# Designing a minibinder against DNA polymerase III PolC

One phenylalanine stands out at this site on the PolC-type DNA polymerase III. It projects from a target helix, and the starting minibinder gathers side chains from its second and third helices around the ring.

Target sequence, possibly a single domain: MVQEVQKNDFQLSDYVVFDIATSGLSPKDSSLLGIFAIKIEKGEIVERFRRIVKLQGELSEFITDVTKITNEMMKRGESAEQVLNDFQVFCGSLTLVAHNAEFEVNFLNYNFQKYGFQDLNQPVIDSLELVRKAYPELKRYSLTQLAQFFDFDTNNQNPEFGAETTRMLLDELRVF

Starting binder, 63 residues: MTYEEIEEKFGVDAELIFVAYVLPRYAPGDVPKKMQEFLDRAGVEMSDETVEEMLEAVYDVQD

Predicted complex (target, then binder):
Amino acid sequence: MVQEVQKNDFQLSDYVVFDIATSGLSPKDSSLLGIFAIKIEKGEIVERFRRIVKLQGELSEFITDVTKITNEMMKRGESAEQVLNDFQVFCGSLTLVAHNAEFEVNFLNYNFQKYGFQDLNQPVIDSLELVRKAYPELKRYSLTQLAQFFDFDTNNQNPEFGAETTRMLLDELRVF
Amino acid sequence: MTYEEIEEKFGVDAELIFVAYVLPRYAPGDVPKKMQEFLDRAGVEMSDETVEEMLEAVYDVQD
């Protein structure tokens, strides 16, 4: 068998995979720009979440270039409070998955606390940890490198790239 | 090494460190070349070797 290494512990059929866009690394000194997520039930995509946060001021060209979130998109966005509330409702109690989940969860929980919401308290799985266990021979585990390694058909020119690529990675790691 | 130490060592601000963090997620292929484009726009002169050192330092923080 080609896959004698324990390929994975990922067998969930009901979960939410997500990715955030930010204007920086520090949640104290930067802002949440958007949340992108895909809900899976019984192994099938059942709903997508796409929200852009409306902020005061303007994003620099550097931030718009790397996030693919334009100032026009940001100005048409919703309040952070509304986006965070809608995301909690979207997730319900489902297990969450993100690539490099510590950054994602820490940034979100800072913002949840800032607006008076509770922290995320459902299980969170880090797809980075899953792929390291399944493919220990790889040198790097960024989403762009994994998309190339697995030949995923994802578009890195749009802000949904992270969530879509992570979902495809989870499908690749699933053991039947 | 912290992001602040990387900023000081390589002479870049927090925004450029964030760009260095994000580029591998959104710009497959020639990440160092893309990083040079951002450095050039910011007026920061850096050799290709030093760009790769900075990208590695940023990568090592998150690992």
């Amino acid at each position: 068998m080609v896959q004698e290494v324990q390929k994975n512990d990922f067998q969930l059929s009901d979960y939410v995979v997500f990715d955030i866009a930010t204007s920086g690394l520090s949640p104290k000194d930067s802002s949440l720009l958007g949340i992108f997520a895909i809900k899976i039930e019984k192994g099938e995509i059942v709903e997508r979440f796409r929200r852009i946060v409306k902020l005061q001021g303007e994003l620099s060209e550097f931030i718009t270039d790397v996030t693919k979130i334009t100032n026009e998109m940001m100005k048409r966005g919703e309040s952070a409070e509304q986006v965070l509330n809608d995301f909690q409702v979207f997730c319900g109690s489902l297990t969450l998955v993100a690539h490099n989940a510590e950054f994602e969860v820490n940034f979100l929980n800072y913002n949840f606390q800032k607006y008076g919401f509770q922290d995320l308290n459902q299980p969170v799985i880090d797809s980075l940890e899953l792929v390291r266990k399944a493919y220990p021979e790889l040198k790097r585990y960024s989403l762009t490198q994994l998309a190339q390694f697995f030949d995923f058909d994802t578009n890195n020119q749009n802000p949904e790239f992270g969530a879509e690529t992570t979902r495809m990675l989870l499908d690749e790691l699933r053991v039947f | 090494m912290t992001y602040e130490e990387i900023e000081e060592k390589f002479g870049v601000d927090a925004e450029l460190i964030f760009v260095a963090y994000v580029l591998p997620r959104y710009a497959p292929g020639d990440v160092p070349k893309k990083m040079q484009e951002f450095l050039d726009r910011a007026g920061v002169e850096m050799s290709d070797e030093t760009v790769e050192e900075m990208l590695e330092a940023v990568y090592d923080v998150q690992d």

All structures and binding outcomes here are computed predictions, and none has been tested by experiment.

That phenylalanine is target F62, which forms a hydrophobic patch with target I63 and V66. Binder helix 2 covers this patch and the target loop carrying L25, while helix 4 reaches target R140. Each round alters the baseline, the best design so far. Residues belong to the binder unless identified as the target's.

## Round 1: L23W

The predicted effect of L23W on binding, judged against the baseline, is a large reduction. L23, on helix 2, rests against target V66, whereas the tryptophan variant cannot be placed reliably. The indole may be too bulky for this spot. Leucine stays.

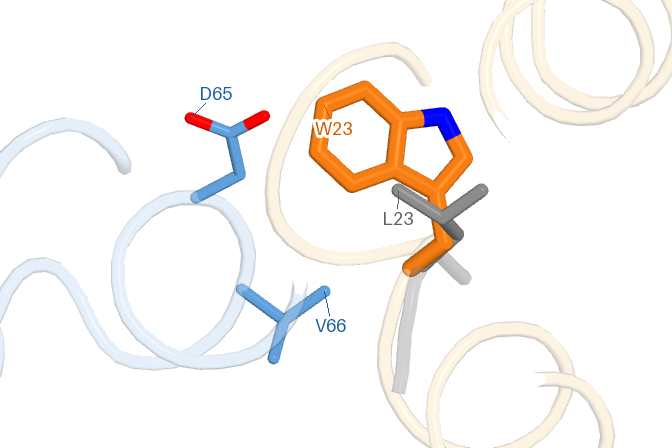
L23W beside target D65 and V66, with the old side chain gray, the new one orange and target residues blue. Here and below, any dashes link polar atoms that lie close in one sampled model; only those that persist from model to model count as bonds in the text.

## Round 2: P24K

With P24K applied, binding is expected to weaken. The backbone of P24, on helix 2, hydrogen-bonds to target T144, but lysine finds no lasting partner. Y59 also leaves target R140, and a new contact between V61 and target N100 apparently fails to compensate. The baseline stands.

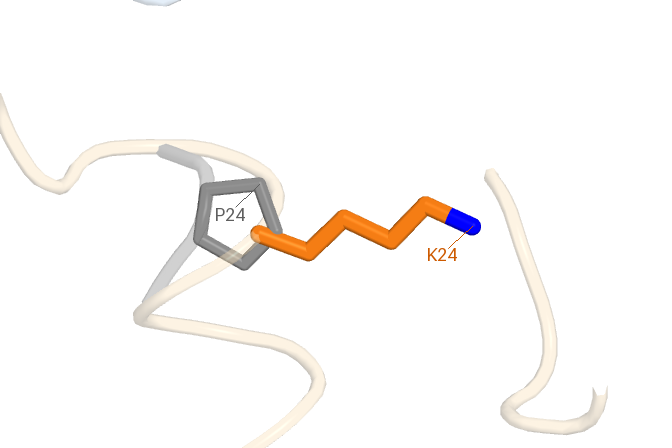
P24K, with the old binder overlaid on the new pose and no target residue near enough to draw.

## Round 3: Y26F/E56M/Y59F

Y26F/E56M/Y59F is worth a look, because it impairs predicted binding. Position 26 trades target N156 and F161 for target L143 and T144. On helix 4, methionine cannot keep the salt bridge to target R140, and F59 leaves that arginine too. Any of these changes could contribute, and none is kept.

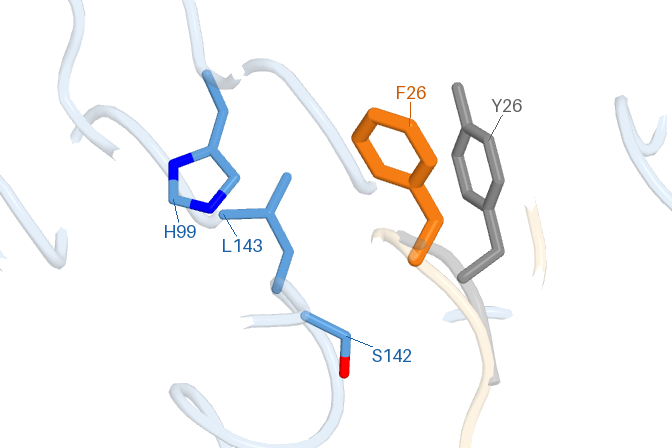
Y26F near target H99, S142 and L143, with the old binder overlaid on the new pose.

## Round 4: V12I/V22H/F38K

V12I/V22H/F38K: a much worse predicted binder. In the baseline, loop residue V12 has no stable partner, V22 touches target V66, and F38 on helix 3 covers target F62, D65 and V66. The variant yields no trustworthy complex, so contacts cannot identify the cause. It is discarded.

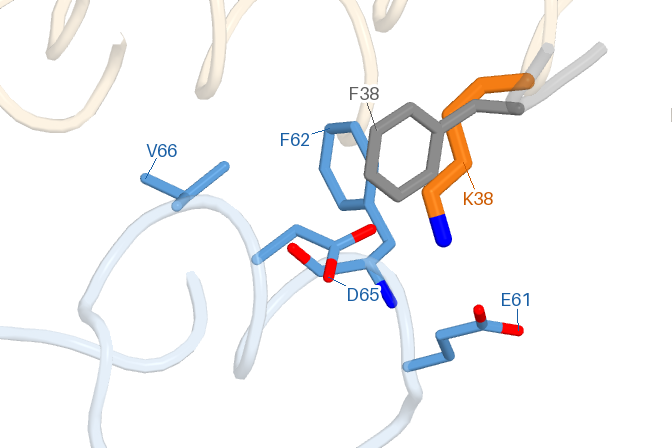
F38K beside target E61, F62, D65 and V66.

## Round 5: Y21W

The computed effect of Y21W on binding is an improvement. On helix 2, tyrosine touches target L25 and hydrogen-bonds to target N100. Tryptophan gives up that bond, keeps target L25 and reaches target F103. The broader ring plausibly adds enough hydrophobic packing to outweigh this loss, along with those of the R25 salt bridges and the P24 backbone bond. Y21W joins the baseline.

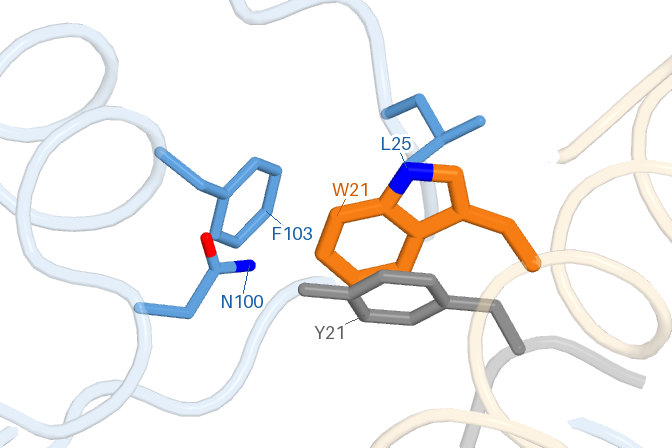
Y21W with target L25, N100 and F103.

## Round 6: F18S/P24S/Y59E

With F18S/P24S/Y59E applied, modelled binding falls sharply. F18, on helix 2, nestles between target I63 and the target stretch from T22 to L25; serine merely grazes that leucine. The binder shifts and E15 loses its contacts. S24 gains a backbone hydrogen bond to target S142 and E59 a salt bridge to target R140, but these polar gains seem a poor exchange for aromatic packing. Nothing carries forward.

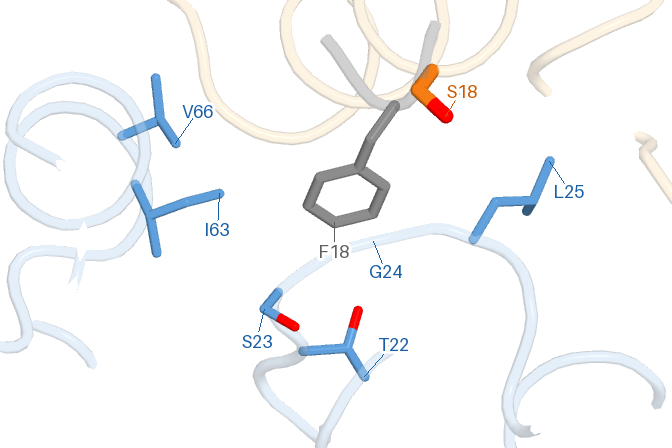
F18S among target T22 to L25, I63 and V66.

## Round 7: F18T/A27Y/A42L

F18T/A27Y/A42L deserves a look, because it severely impairs predicted binding. It removes the F18 ring and enlarges two alanines, A27 in the loop by target S142 and A42 against target F62. No reliable arrangement emerges, so lost packing and crowding both remain possible causes. The baseline holds.

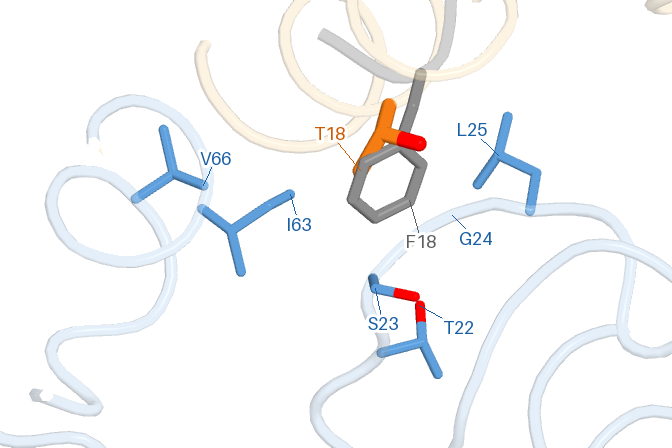
F18T near target T22 to L25, I63 and V66.

## Round 8: Y3L/E15I/V31D

Y3L/E15I/V31D: a far weaker binder, by prediction. Beforehand, Y3 on helix 1 leans on target L25, E15 hydrogen-bonds to target S60, and V31 skims target R140. An isoleucine side chain cannot form that bond, but without a credible model of the complex the blame cannot be assigned. All three are dropped.

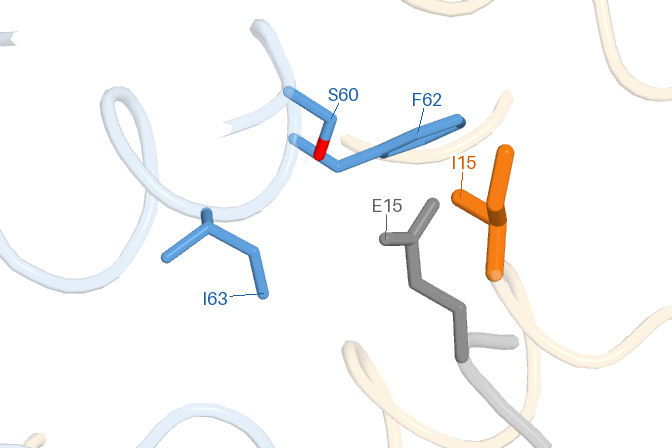
E15I beside target S60, F62 and I63.

## Round 9: V22H/P24V/F38Y

Judged against the baseline, the predicted effect of V22H/P24V/F38Y is a large improvement in binding. Where valine simply touches target V66, H22 also hydrogen-bonds to its backbone and extends to target T67. Histidine may suit this spot by combining a flat packing surface with polar nitrogens. V24 and Y38 keep their predecessors' contacts, while R25 regains its salt bridge to target D19 and bonds to the backbone of target H99.

H22 changes the most contacts of the three, but its contribution is not isolated, and it also appears in the unsuccessful round 4. All three substitutions enter the baseline.

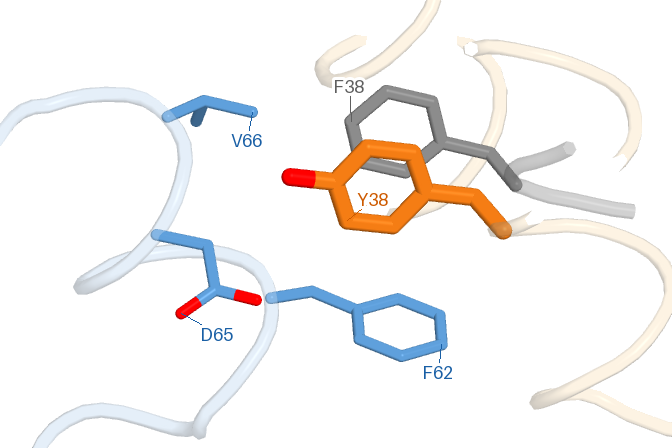
F38Y against target F62, D65 and V66.

## Round 10: I17M/A27P/Q62A

With I17M/A27P/Q62A applied, binding is predicted to decline. Positions 17 and 62 remain marginal. P27 gains contacts with target S142, T144 and N156, but Y26 loses its backbone bond to target T144 and P28 leaves target N156. Proline may constrain the loop at its neighbours' expense. The variant is set aside.

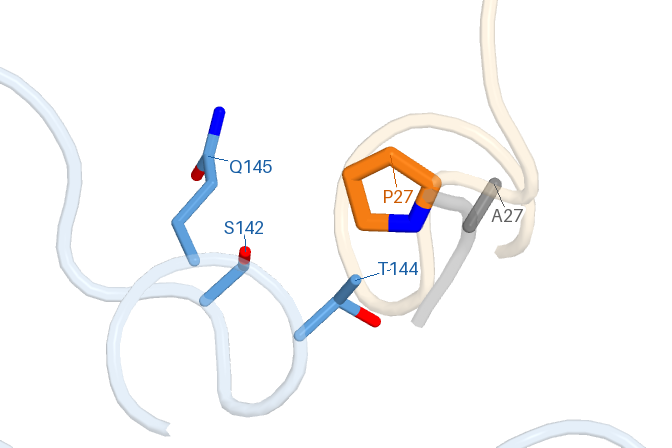
A27P near target S142, T144 and Q145.

## Round 11: Y38F/E45D/Y59R

Y38F/E45D/Y59R merits attention, because it hardly moves predicted binding. F38 covers the same patch as tyrosine, suggesting that the hydroxyl is dispensable, and loop position 45 has no settled partner. R59 brings positive charge near target R140 with no evident net penalty. The baseline is retained.

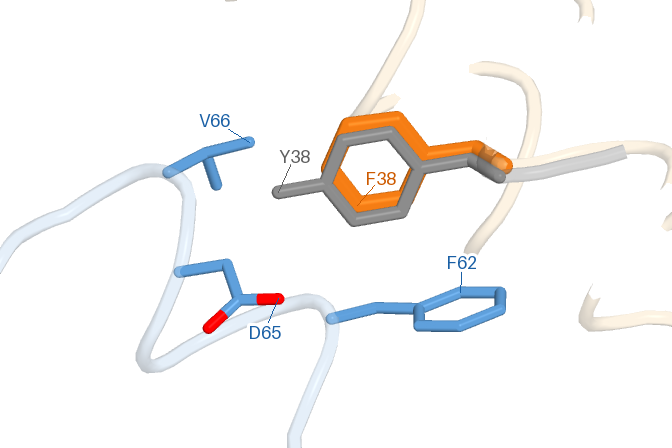
Y38F beside target F62, D65 and V66.

## Round 12: I17M/W21Y/Y38F

I17M/W21Y/Y38F: essentially no change in computed binding. M17 only brushes target L25, and F38 preserves its packing. Here Y21 reaches both target L25 and F103, so making that contact may matter more than which aromatic ring makes it. The baseline stays.

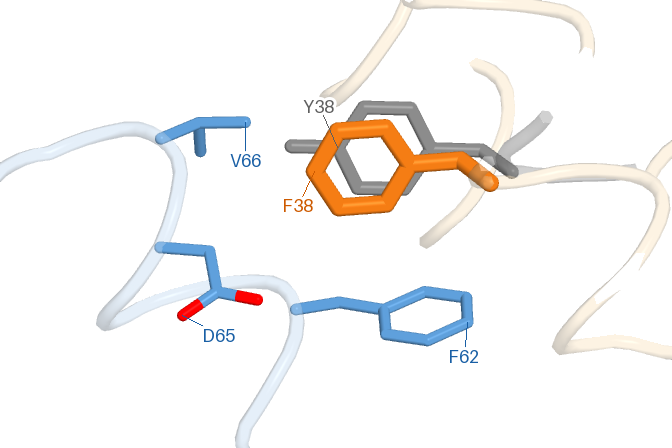
Y38F with target F62, D65 and V66.

## Round 13: P28S

The expected effect of P28S on binding is neutral. This loop residue exchanges packing against target N156 for a hydrogen bond to it, and the Y26 backbone bonds there too. The two arrangements appear comparable, and proline is kept.

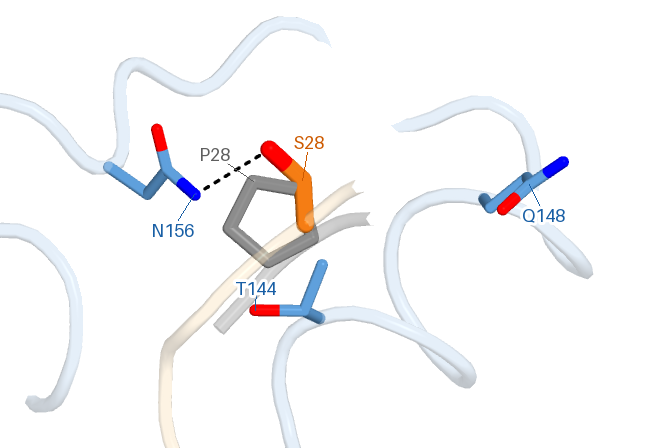
P28S near target T144, Q148 and N156.

## Round 14: W21Y/Y38K/T50D

With W21Y/Y38K/T50D applied, modelled binding is reduced. Y21 now misses target F103. K38 forms a salt bridge with target D65 but leaves target V66, and L16 loses target F62. Position 50 stays off the interface. Thinner hydrophobic coverage overall is a plausible cause, and the variant is dropped.

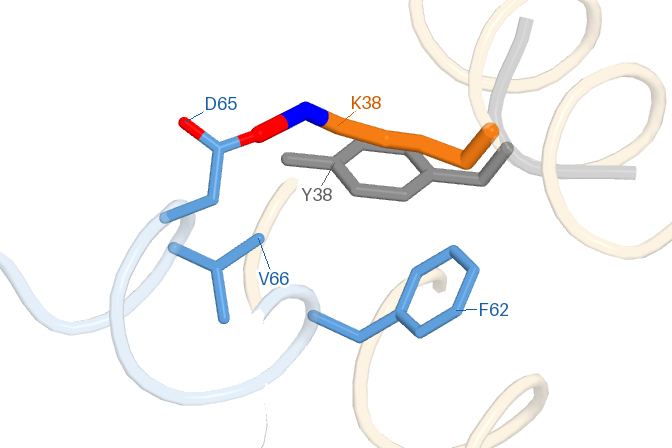
Y38K beside target F62, D65 and V66.

## Round 15: Y38I/E56R/D63Y

Y38I/E56R/D63Y is worth examining, because it leaves predicted binding about level. I38 retains only target F62, and R56 replaces a salt bridge with a like charge beside target R140. The terminal Y63, however, settles against target L128, Y141 and S142. Gains may offset losses, and the baseline is unchanged.

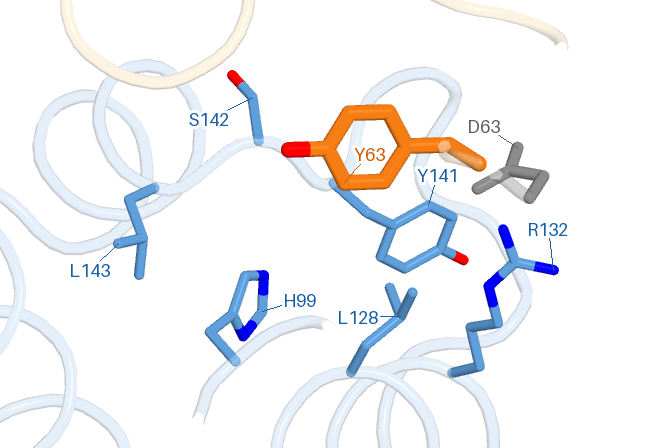
D63Y among target L128, R132, Y141 and S142.

## Round 16: F18H/R25M/Y59I

F18H/R25M/Y59I: a worse binder in the prediction. H18 bonds to the backbone of target T22 but loses target S23 and T67, while I59 still meets target R140. M25 keeps the backbone bond to target L143 but forfeits the salt bridges to target D19 and E104 and the bond to target H99. Leaving those acids unpaired may be costly, though the substitutions cannot be separated. None is adopted.

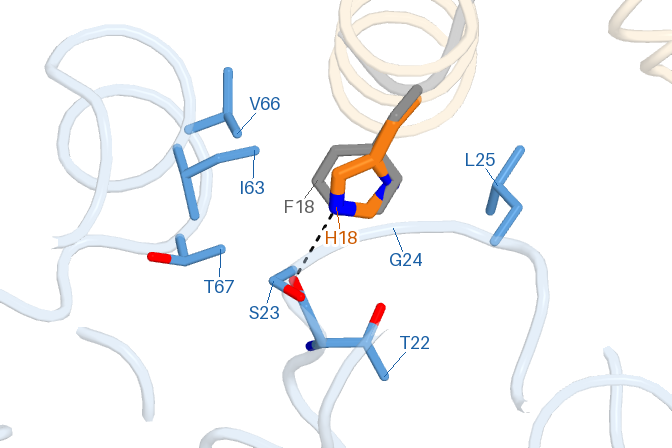
F18H among target T22 to L25, I63, V66 and T67.

## Round 17: A27S

The modelled effect of A27S on binding is neutral. Both small side chains only graze target T144 from the loop, and the hydroxyl finds no new partner. Alanine remains.

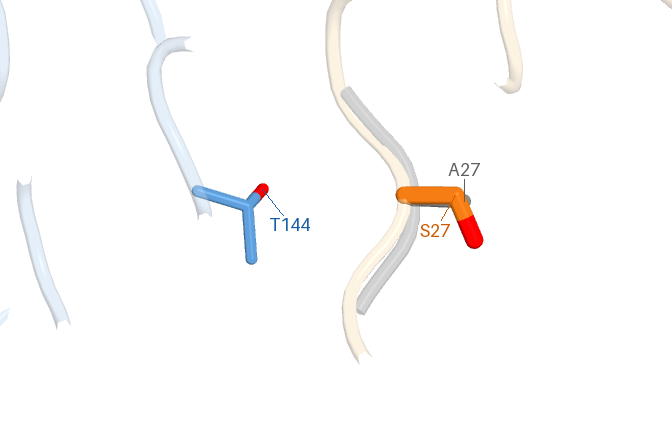
A27S beside target T144.

## Round 18: W21I

With W21I applied, binding is expected to drop steeply. Isoleucine keeps target L25 but loses target F103, and F18 leaves target T67. A new hydrogen bond from Y38 to target D65 does not rescue it. The short, branched side chain probably cannot span the surface that a ring covers, so tryptophan stays.

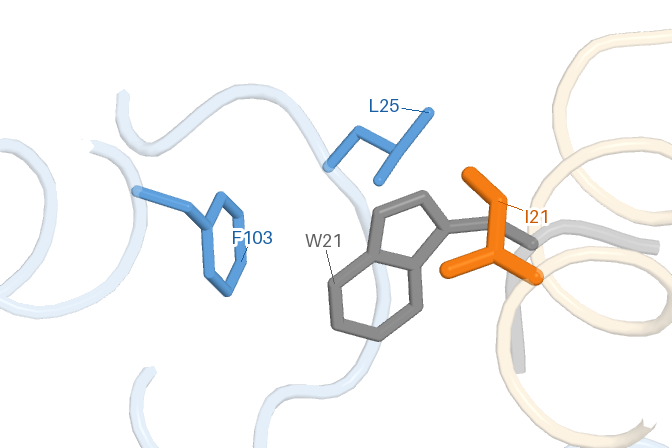
W21I with target L25 and F103.

## The resulting design

The best design comes from round 9 and carries Y21W/V22H/P24V/F38Y. It is predicted to bind far better than the start, with a confidently modelled interface.

Final sequence: MTYEEIEEKFGVDAELIFVAWHLVRYAPGDVPKKMQEYLDRAGVEMSDETVEEMLEAVYDVQD

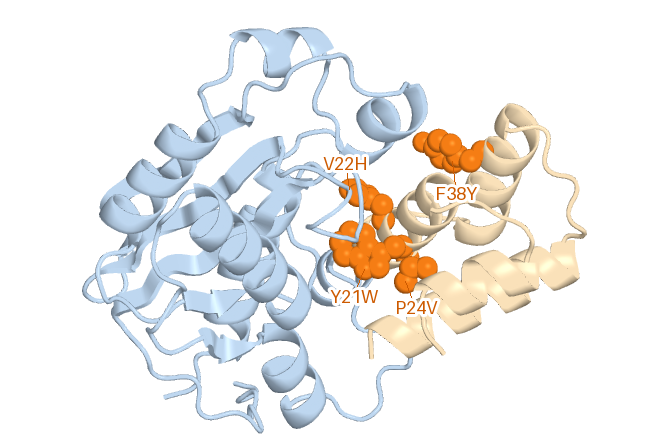
The final complex, with the target pale blue, the binder pale orange and side chains that differ from the start as orange spheres.

## What this target wants

The predictions favor an interface carried by binder helix 2. The clearest preference is for an aromatic residue at position 21 that spans target L25 and F103. Evidence from combined substitutions also supports phenylalanine at 18, histidine at 22 against target V66 and T67, and arginine at 25 facing target D19 and E104. On helix 3, either phenylalanine or tyrosine at 38 covers target F62 and V66.

Serine is tolerated at 27 or 28, and the helix 4 contacts with target R140 appear negotiable. The predictions disfavor isoleucine at 21, tryptophan at 23 and lysine at 24, as well as combinations that put a small polar residue at 18, proline at 27 or lysine at 38.